Engineer: The target is an MmcQ-like protein from Gammaproteobacteria.

Target sequence: MNQKDVELFLLSQKAAESGLPFGPQALVFKVMGKMFAVVSQQEAVARVTLKGTPADVAFLVDEFAAIKPGYYMDKKHWMTISLSGEIDDGMLQDLIIRSYHLVVAKLKKSERDRLTQQE

Starting minibinder: PSVDEQLDKILEKVKKLLKAEKNVAFRVWPKEGGEGINIQAIPTDDEVDREKLEQLKEAFRRLAELANKHGVSLKEIHRRLDKVMDEVAQ

Predicted starting complex, target first:
């Protein structure tokens, strides 16, 4: 998946919204006002930053050269994945879905109710 | 006080704020045209503590101004901020 494919997949998640609070260099994806992904480019390398459990982040950072602790974020819960080709499309999509659901799982009841009412 | 001492003072404040408010991310990038650096704080949750967010924004503004005034490289700023983030995680 290239950067555009990743952006489209992120937007396909229920009630996902994107924005450029940093300007054109980083596209932020939120669900119910909470960030679940950032797509960025640095030195011509596209990256996606995703939420994970501390155990998953530690494991994935150790196992994959393309995965580093979240760049300038809470390093226990965030990881930055380079779109270099090391991480295959199926795995990348699974990590995106996992990040989205981790954020959704921590929404307040009112926020979850609003999300469920959206079709 | 030296540039290093001034940077360390600002970075201590950044560290304390990031320890107290986990719902903030930040980015560092070169200014358009390559003359200096930008640093910007971003809330990761709309319910972030606004006072702490504004203090982080001000600290980052001062950090960028000091670095730009004295020609501190983007690489050196990354190195110092990486150290701060490691300490925040401890």
């Amino acid at each position: 998946m290239n950067q555009k494919d990743v952006e489209l997949f992120l937007l396909s998640q229920k009630a996902a919204e994107s924005g450029l609070p940093f300007g054109p260099q980083a596209l932020v994806f939120k669900v119910m006002g909470k960030m679940f992904a950032v797509v960025s480019q640095q030195e011509a390398v596209a990256r996606v930053t995703l939420k994970g459990t501390p155990a998953d982040v530690a494991f994935l950072v150790d196992e994959f050269a393309a995965i580093k602790p979240g760049y300038y974020m809470d390093k226990k819960h965030w990881m930055t994945i380079s779109l270099s080709g090391e991480i295959d499309d199926g795995m990348l999509q699974d990590l995106i879905i996992r990040s989205y659901h981790l954020v959704v799982a921590k929404l307040k009841k009112s926020e979850r109710d609003r999300l469920t009412q959206q079709e | 006080p030296s540039v290093d001492e001034q940077l360390d003072k600002i970075l201590e404040k950044v560290k304390k704020l990031l320890k107290a408010e986990k719902n903030v991310a930040f980015r560092v990038w070169p200014k358009e045209g390559g003359e200096g650096i930008n640093i910007q704080a971003i809330p990761t949750d709309d319910e972030v503590d606004r006072e702490k967010l504004e203090q982080l924004k001000e600290a980052f503004r001062r950090l960028a101004e000091l670095a730009n005034k004295h020609g501190v490289s983007l690489k050196e700023i990354h190195r110092r901020l990486d150290k701060v983030m490691d300490e925040v995680a401890q």

Analyst: The structures and the effects of each mutation are computational predictions about the interface, not measurements.

Engineer: What does R27A/L81Y do to the starting binder?

Analyst: It is predicted to destabilize the complex, so the start remains the baseline. Binder Arg27 lies against target Phe22, Gln25 and Ala26 and hydrogen-bonds to the Gln25 backbone, while binder Leu81 meets target Tyr72. Alanine lacks that reach and tyrosine may crowd Tyr72, but the variant cannot be placed reliably.

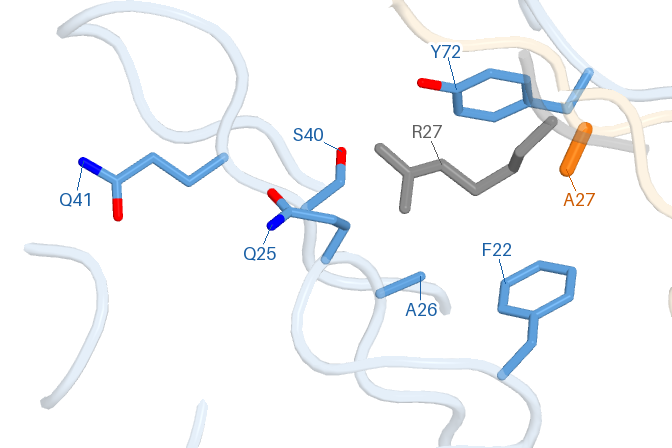
R27A near target Phe22, Gln25 and Ala26, with the old side chain gray, the new one orange and target residues blue. Here and below, any dashes link polar atoms that lie close in one sampled model; the text goes by what most predictions agree on, which may be fewer bonds.

Engineer: And F26D/R27V?

Analyst: Predicted affinity is lower, and the pair is dropped. Binder Phe26, on the first strand, rests against target Tyr72, with a hydrogen bond between their backbones. The new arrangement is uncertain, but trading a ring for a charge and shortening Arg27 could each be costly.

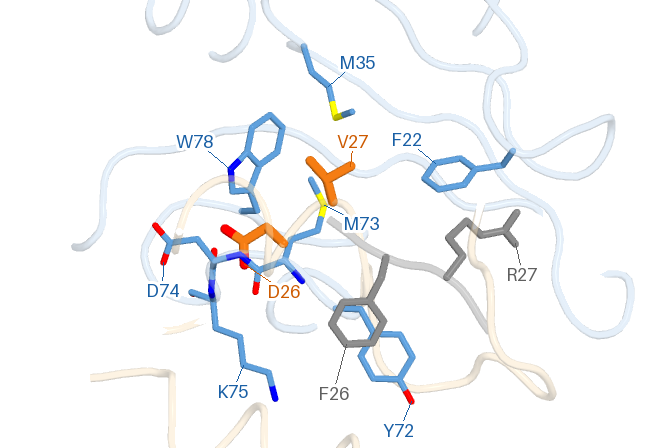
F26D/R27V laid onto the earlier pose, near target Phe22, Tyr72 and Met73.

Engineer: How does D46R/A89V fare?

Analyst: It underperforms in silico. Binder Asp46, in a loop, forms a salt bridge with target Lys30 and a backbone hydrogen bond with target Gly33; binder Ala89 only grazes target Lys76. Arginine may be repelled by nearby lysines, though there is no dependable structure to check.

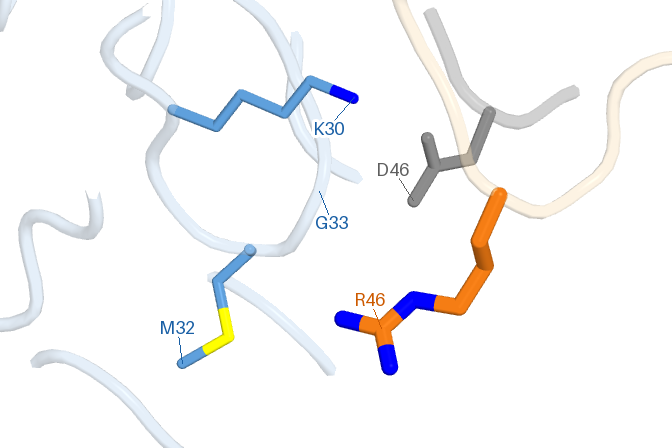
D46R beside target Lys30, Met32 and Gly33.

Engineer: What about T44W alone?

Analyst: By the model, it is less likely to bind. Binder Thr44 sits against target Met35, their backbones hydrogen-bonded. Tryptophan may be too bulky for so close an approach, although its placement is unresolved.

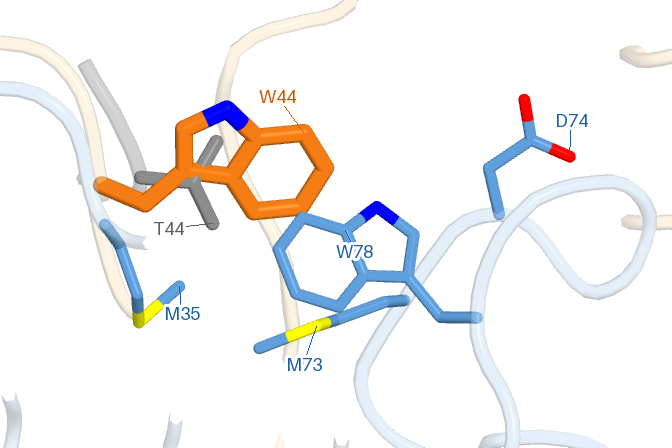
T44W near target Met35, Met73 and Trp78.

Engineer: What happens with D82I/D86S?

Analyst: Predicted affinity falls, leaving the baseline unchanged. On the binder's third helix, Asp82 skims target Tyr71, Tyr72 and Lys75, and Asp86 forms a salt bridge with that lysine. Removing both acids probably sacrifices attraction, but the new contacts are unknown.

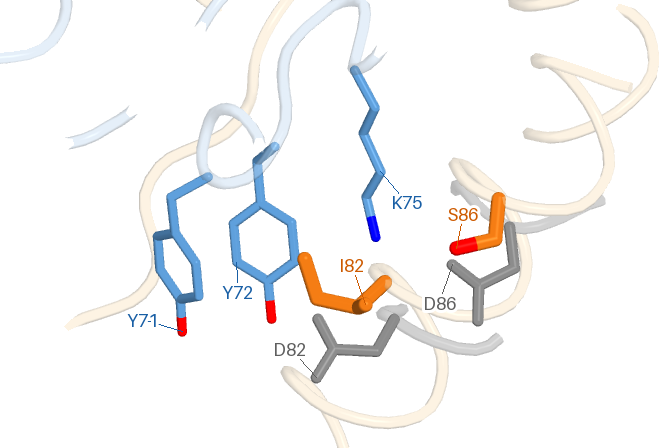
D82I/D86S superimposed on the earlier pose, with target Tyr71, Tyr72 and Lys75.

Engineer: And H78N, on the same helix?

Analyst: It is predicted to stabilize the complex greatly and becomes the baseline. Binder His78 touches and hydrogen-bonds to target Tyr71 and Tyr72, whereas Asn78 bonds only to Tyr72. Elsewhere, binder Ile42 gains contact with target Val28, and binder Asp46 pairs with target Lys34, while some other contacts lapse. The smaller polar side chain may let the whole binder settle more comfortably.

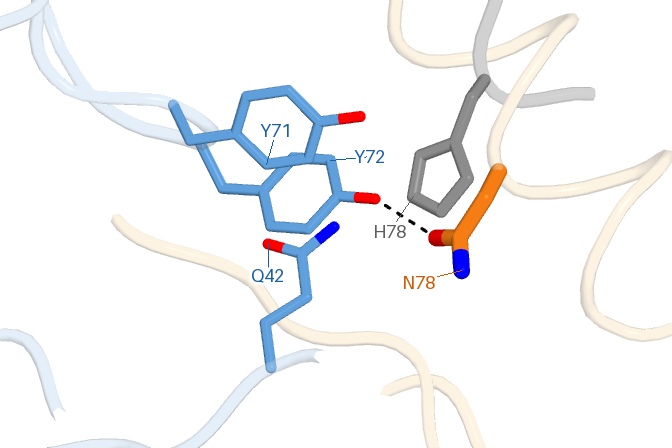
H78N beside target Gln42, Tyr71 and Tyr72.

Engineer: What does K22R/F26P do from there?

Analyst: It underperforms badly in silico. Binder Lys22 touches target Asp74, but Arg22 finds no lasting partner. Binder Pro26 still meets target Tyr72, yet the backbone hydrogen bond disappears and the binder shifts. Proline has no amide hydrogen and suits strands poorly, a plausible cause that this pair does not isolate.

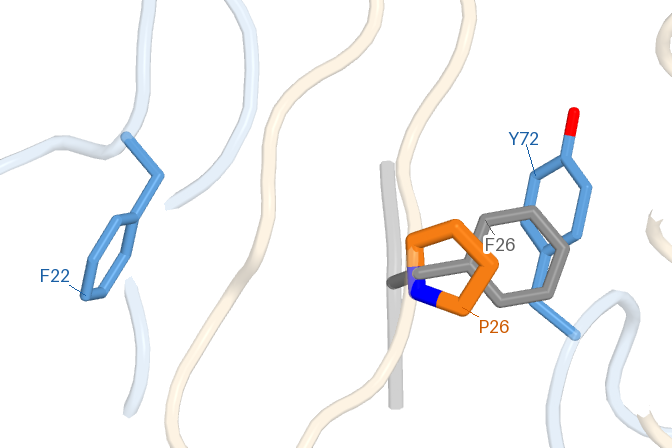
F26P with target Phe22 and Tyr72.

Engineer: How about F26Y?

Analyst: Predicted affinity is lower, so Phe26 stays. Tyrosine preserves both the backbone bond and the contact with target Tyr72, but the binder moves, and its Trp29 and Gln40 come off target Phe22. The added hydroxyl seems to act indirectly, since the local contacts do not explain the decline.

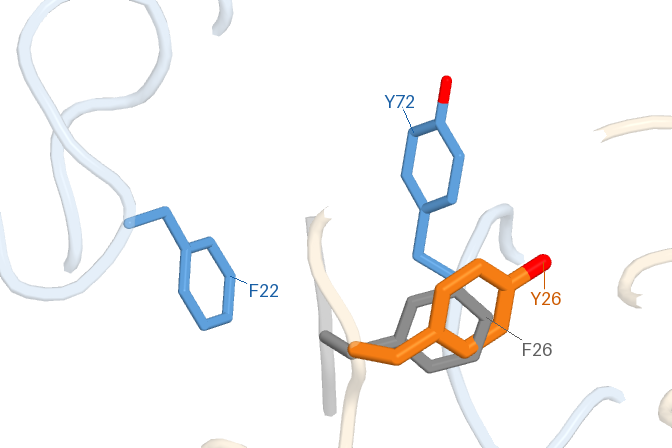
F26Y near target Phe22 and Tyr72.

Engineer: What comes of W29V/T44M?

Analyst: The model makes it much less likely to bind. Binder Trp29 covers target Phe22 and Gly23, which valine fails to reach. Binder Met44 retains threonine's contacts with target Met35 and Trp78, including the Met35 backbone bond. The binder also shifts, taking its Ile42 off target Pro21 and Val28. Losing the large ring is the likelier cause, though either mutation could contribute.

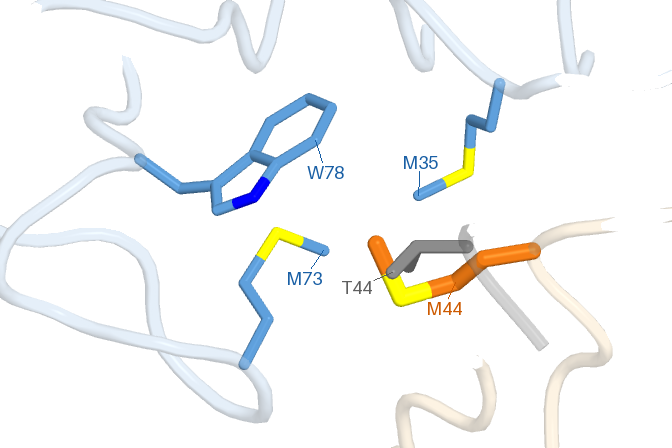
T44M beside target Met35, Met73 and Trp78.

Engineer: And K22M/D46N?

Analyst: This pair outperforms the baseline in silico and is carried forward. Binder Met22 touches target Asp74 as lysine does. Binder Asp46 pairs with target Lys34 but lies near the like-charged Glu111; neutral Asn46 hydrogen-bonds to Lys34 and the backbone of target Lys106. Binder Arg27 also gains a bond to the target's Tyr71 backbone. These bonds may help, but neither mutation is tested alone.

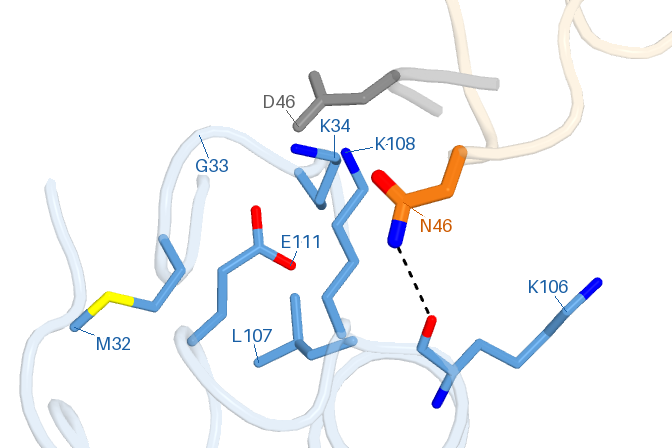
D46N among target Lys34, Lys106 and Glu111.

Engineer: The next round is M22K/Q40D/N46D/L74M. What is the result?

Analyst: Predicted affinity is higher, making this the baseline. Both previous mutations are reversed, so binder Asp46 gives up asparagine's bonds and again faces target Glu111. Binder Asp40 makes less contact with target Phe22 than glutamine does, binder Met74 has no consistent target partner, and binder Trp29 gains a hydrogen bond to the Phe22 backbone. Only Q40D/L74M separates this design from the H78N variant, suggesting that the benefit lies in that pair, though the contacts explain little of it.

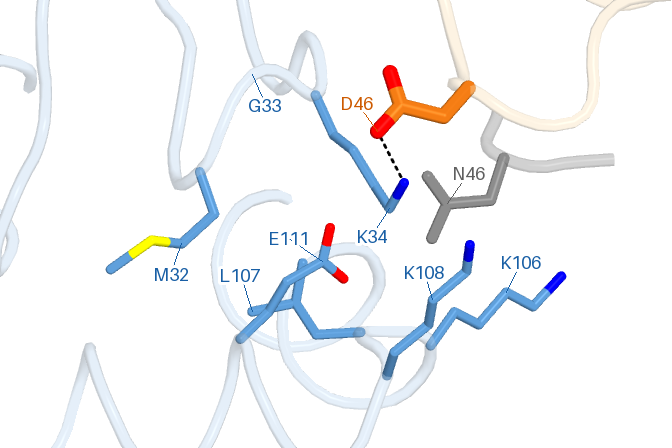
N46D with target Lys34, Lys106 and Glu111.

Engineer: What about A25L/W29Y/D46N/L81Q?

Analyst: It is predicted to destabilize the complex severely. Binder Ala25 fits against target Met35 and Met73, while leucine keeps only Met73. Binder Tyr29 meets target Pro24 instead of Phe22 and Gly23, and binder Gln81 scarcely reaches target Tyr72. The binder shifts and its Phe26 loses the backbone bond. Disturbed nonpolar contacts look more responsible than Asn46, which also appears in a favorable round.

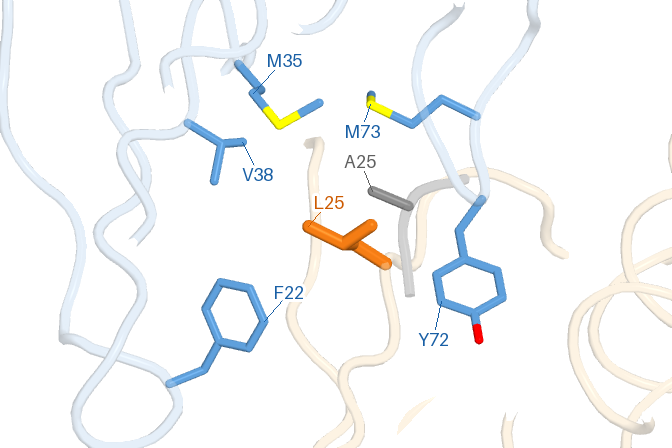
A25L near target Phe22, Met35 and Met73.

Engineer: How does F26W/D40L/A41S/M85R compare?

Analyst: Predicted affinity drops sharply. Binder Trp26 keeps the backbone bond to target Tyr72 but no longer rests against it. Binder Met85 lies on target Tyr72 and Lys75, whereas arginine meets Asp74. Binder Leu40 gains contact with target Phe22, and position 41 stays marginal. The binder moves, perhaps because the nonpolar surface around Tyr72 is disrupted.

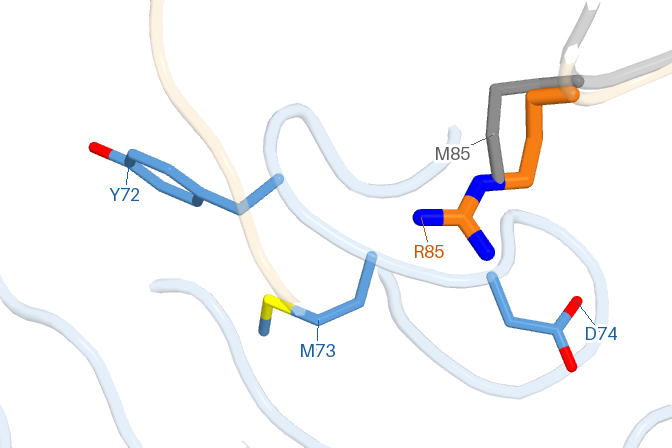
M85R with the old binder laid onto the new pose, near target Tyr72, Met73 and Asp74.

Engineer: And F26R by itself?

Analyst: It underperforms in silico. Binder Arg26 loses both interactions with target Tyr72, and the binder adopts a different orientation. A flexible, charged chain apparently cannot stand in for the phenyl ring.

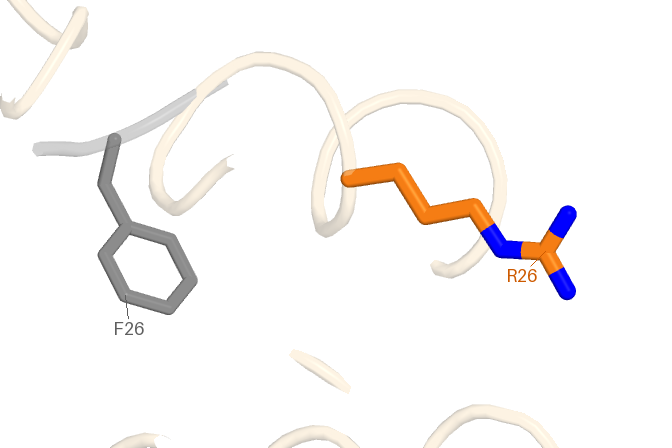
F26R with the old binder laid onto the new pose and no target residue close enough to draw.

Engineer: What does R27H/P30E/A41V/Q55K do?

Analyst: Binding becomes far less likely, by the model. Binder His27 touches target Phe22 and Tyr72 but lacks arginine's bond to the Tyr71 backbone, and binder Trp29 loses its hold on Phe22. The other new side chains make no persistent target contact. That points toward position 27, without excluding indirect effects from the rest.

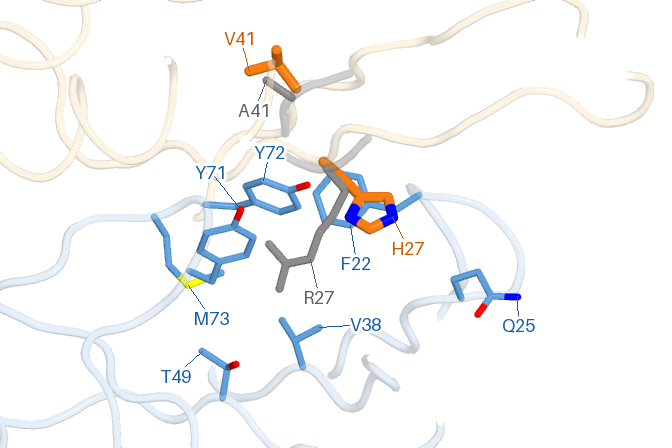
R27H/A41V near target Phe22, Tyr71 and Tyr72.

Engineer: What about A25L/D40Y?

Analyst: Predicted affinity is much lower. Both larger side chains reach more of the target: binder Leu25 adds Phe22, and binder Tyr40 spreads over Phe22, Gly23 and Pro24. However, binder Trp29 loses Phe22, and binder Thr44 loses target Trp78. The added bulk seems to displace more useful interactions.

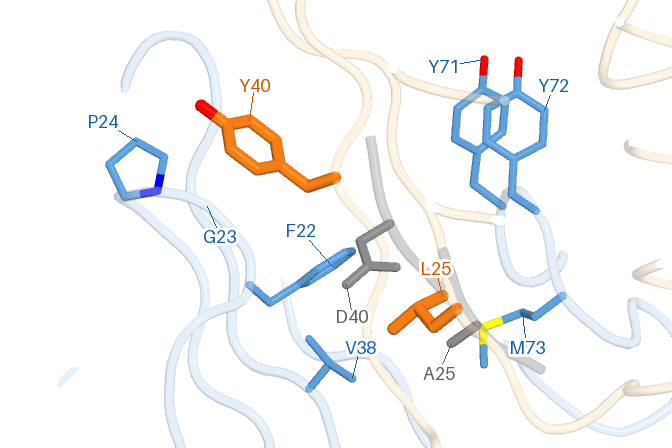
A25L/D40Y with target Phe22, Gly23, Pro24 and Met73.

Engineer: And A25I/F26V/R27L/D45P?

Analyst: It underperforms by a wide margin in silico. The mutations replace the binder strand residues that meet target Met73, Tyr72 and Tyr71, and remove binder Asp45's salt bridge to target Lys34. No trustworthy arrangement emerges, and the effects cannot be separated.

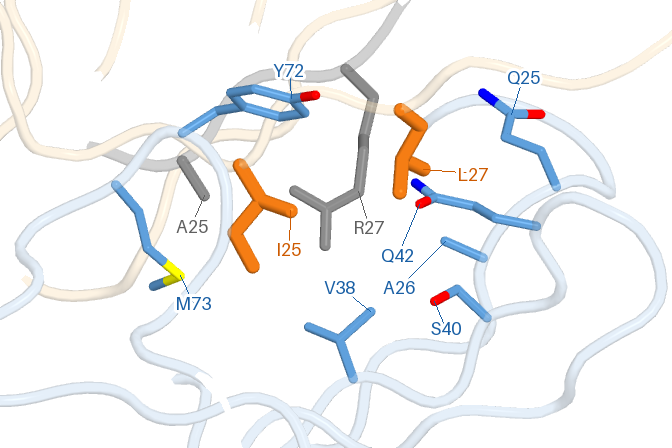
A25I/R27L near target Gln25, Tyr72 and Met73.

Engineer: How does D40E/D45H/D82N/M85Q fare?

Analyst: It is predicted to destabilize the complex strongly, so the baseline stands. In that baseline, binder Asp45 pairs with target Lys34, binder Asp82 hydrogen-bonds to target Tyr72, and binder Met85 lies against the same tyrosine. Removing those charges and making position 85 polar could weaken both patches, though the variant's placement is uncertain.

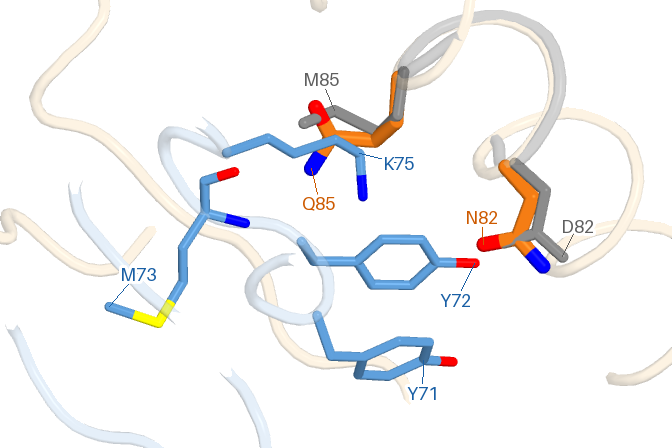
D82N/M85Q overlaid on the earlier pose, with target Tyr71, Tyr72 and Lys75.

Engineer: Which design comes out best overall?

Analyst: The one carrying Q40D/L74M/H78N, whose predicted affinity is far higher than the start's and whose interface is modelled with confidence.

Final sequence: PSVDEQLDKILEKVKKLLKAEKNVAFRVWPKEGGEGINIDAIPTDDEVDREKLEQLKEAFRRLAELANKHGVSMKEINRRLDKVMDEVAQ

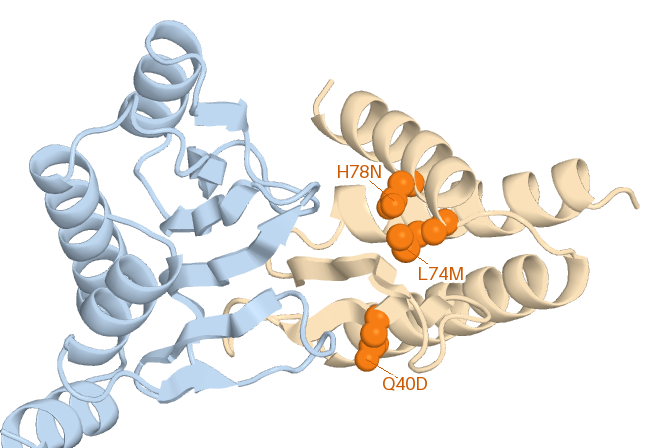
The whole final complex, with the target pale blue, the binder pale orange and the side chains changed by Q40D/L74M/H78N as orange spheres.

Engineer: What does this target want from a binder?

Analyst: The predictions favor surrounding target Tyr72 with both nonpolar and hydrogen-bonding partners. Binder Phe26 supplies a ring and a backbone bond, Leu81 and Met85 add nonpolar surface, and Asn78 and Asp82 add hydrogen bonds. Compact, polar asparagine at 78 is the only gain traced to a single mutation.

Around target Phe22, they favor the binder's long Arg27, aromatic Trp29 and hydrophobic Ile42, with small Ala25 and Asp40 apparently leaving room. In the binder's loop, modestly sized Thr44 pairs with the backbone of target Met35, and acidic Asp45 meets target Lys34. Binder position 46 accommodates aspartate or asparagine.

The clearest things to avoid in the binder are replacing Phe26, even with tyrosine, and putting tryptophan at 44. Combined mutations also argue, less directly, against bulk at 25 or 40, shorter side chains at 27 or 29, arginine at 46, polar residues at 81 or 85, and removing the acids at 45, 82 and 86. Extra contact at one position is a poor guide to predicted affinity when it costs the neighbors theirs.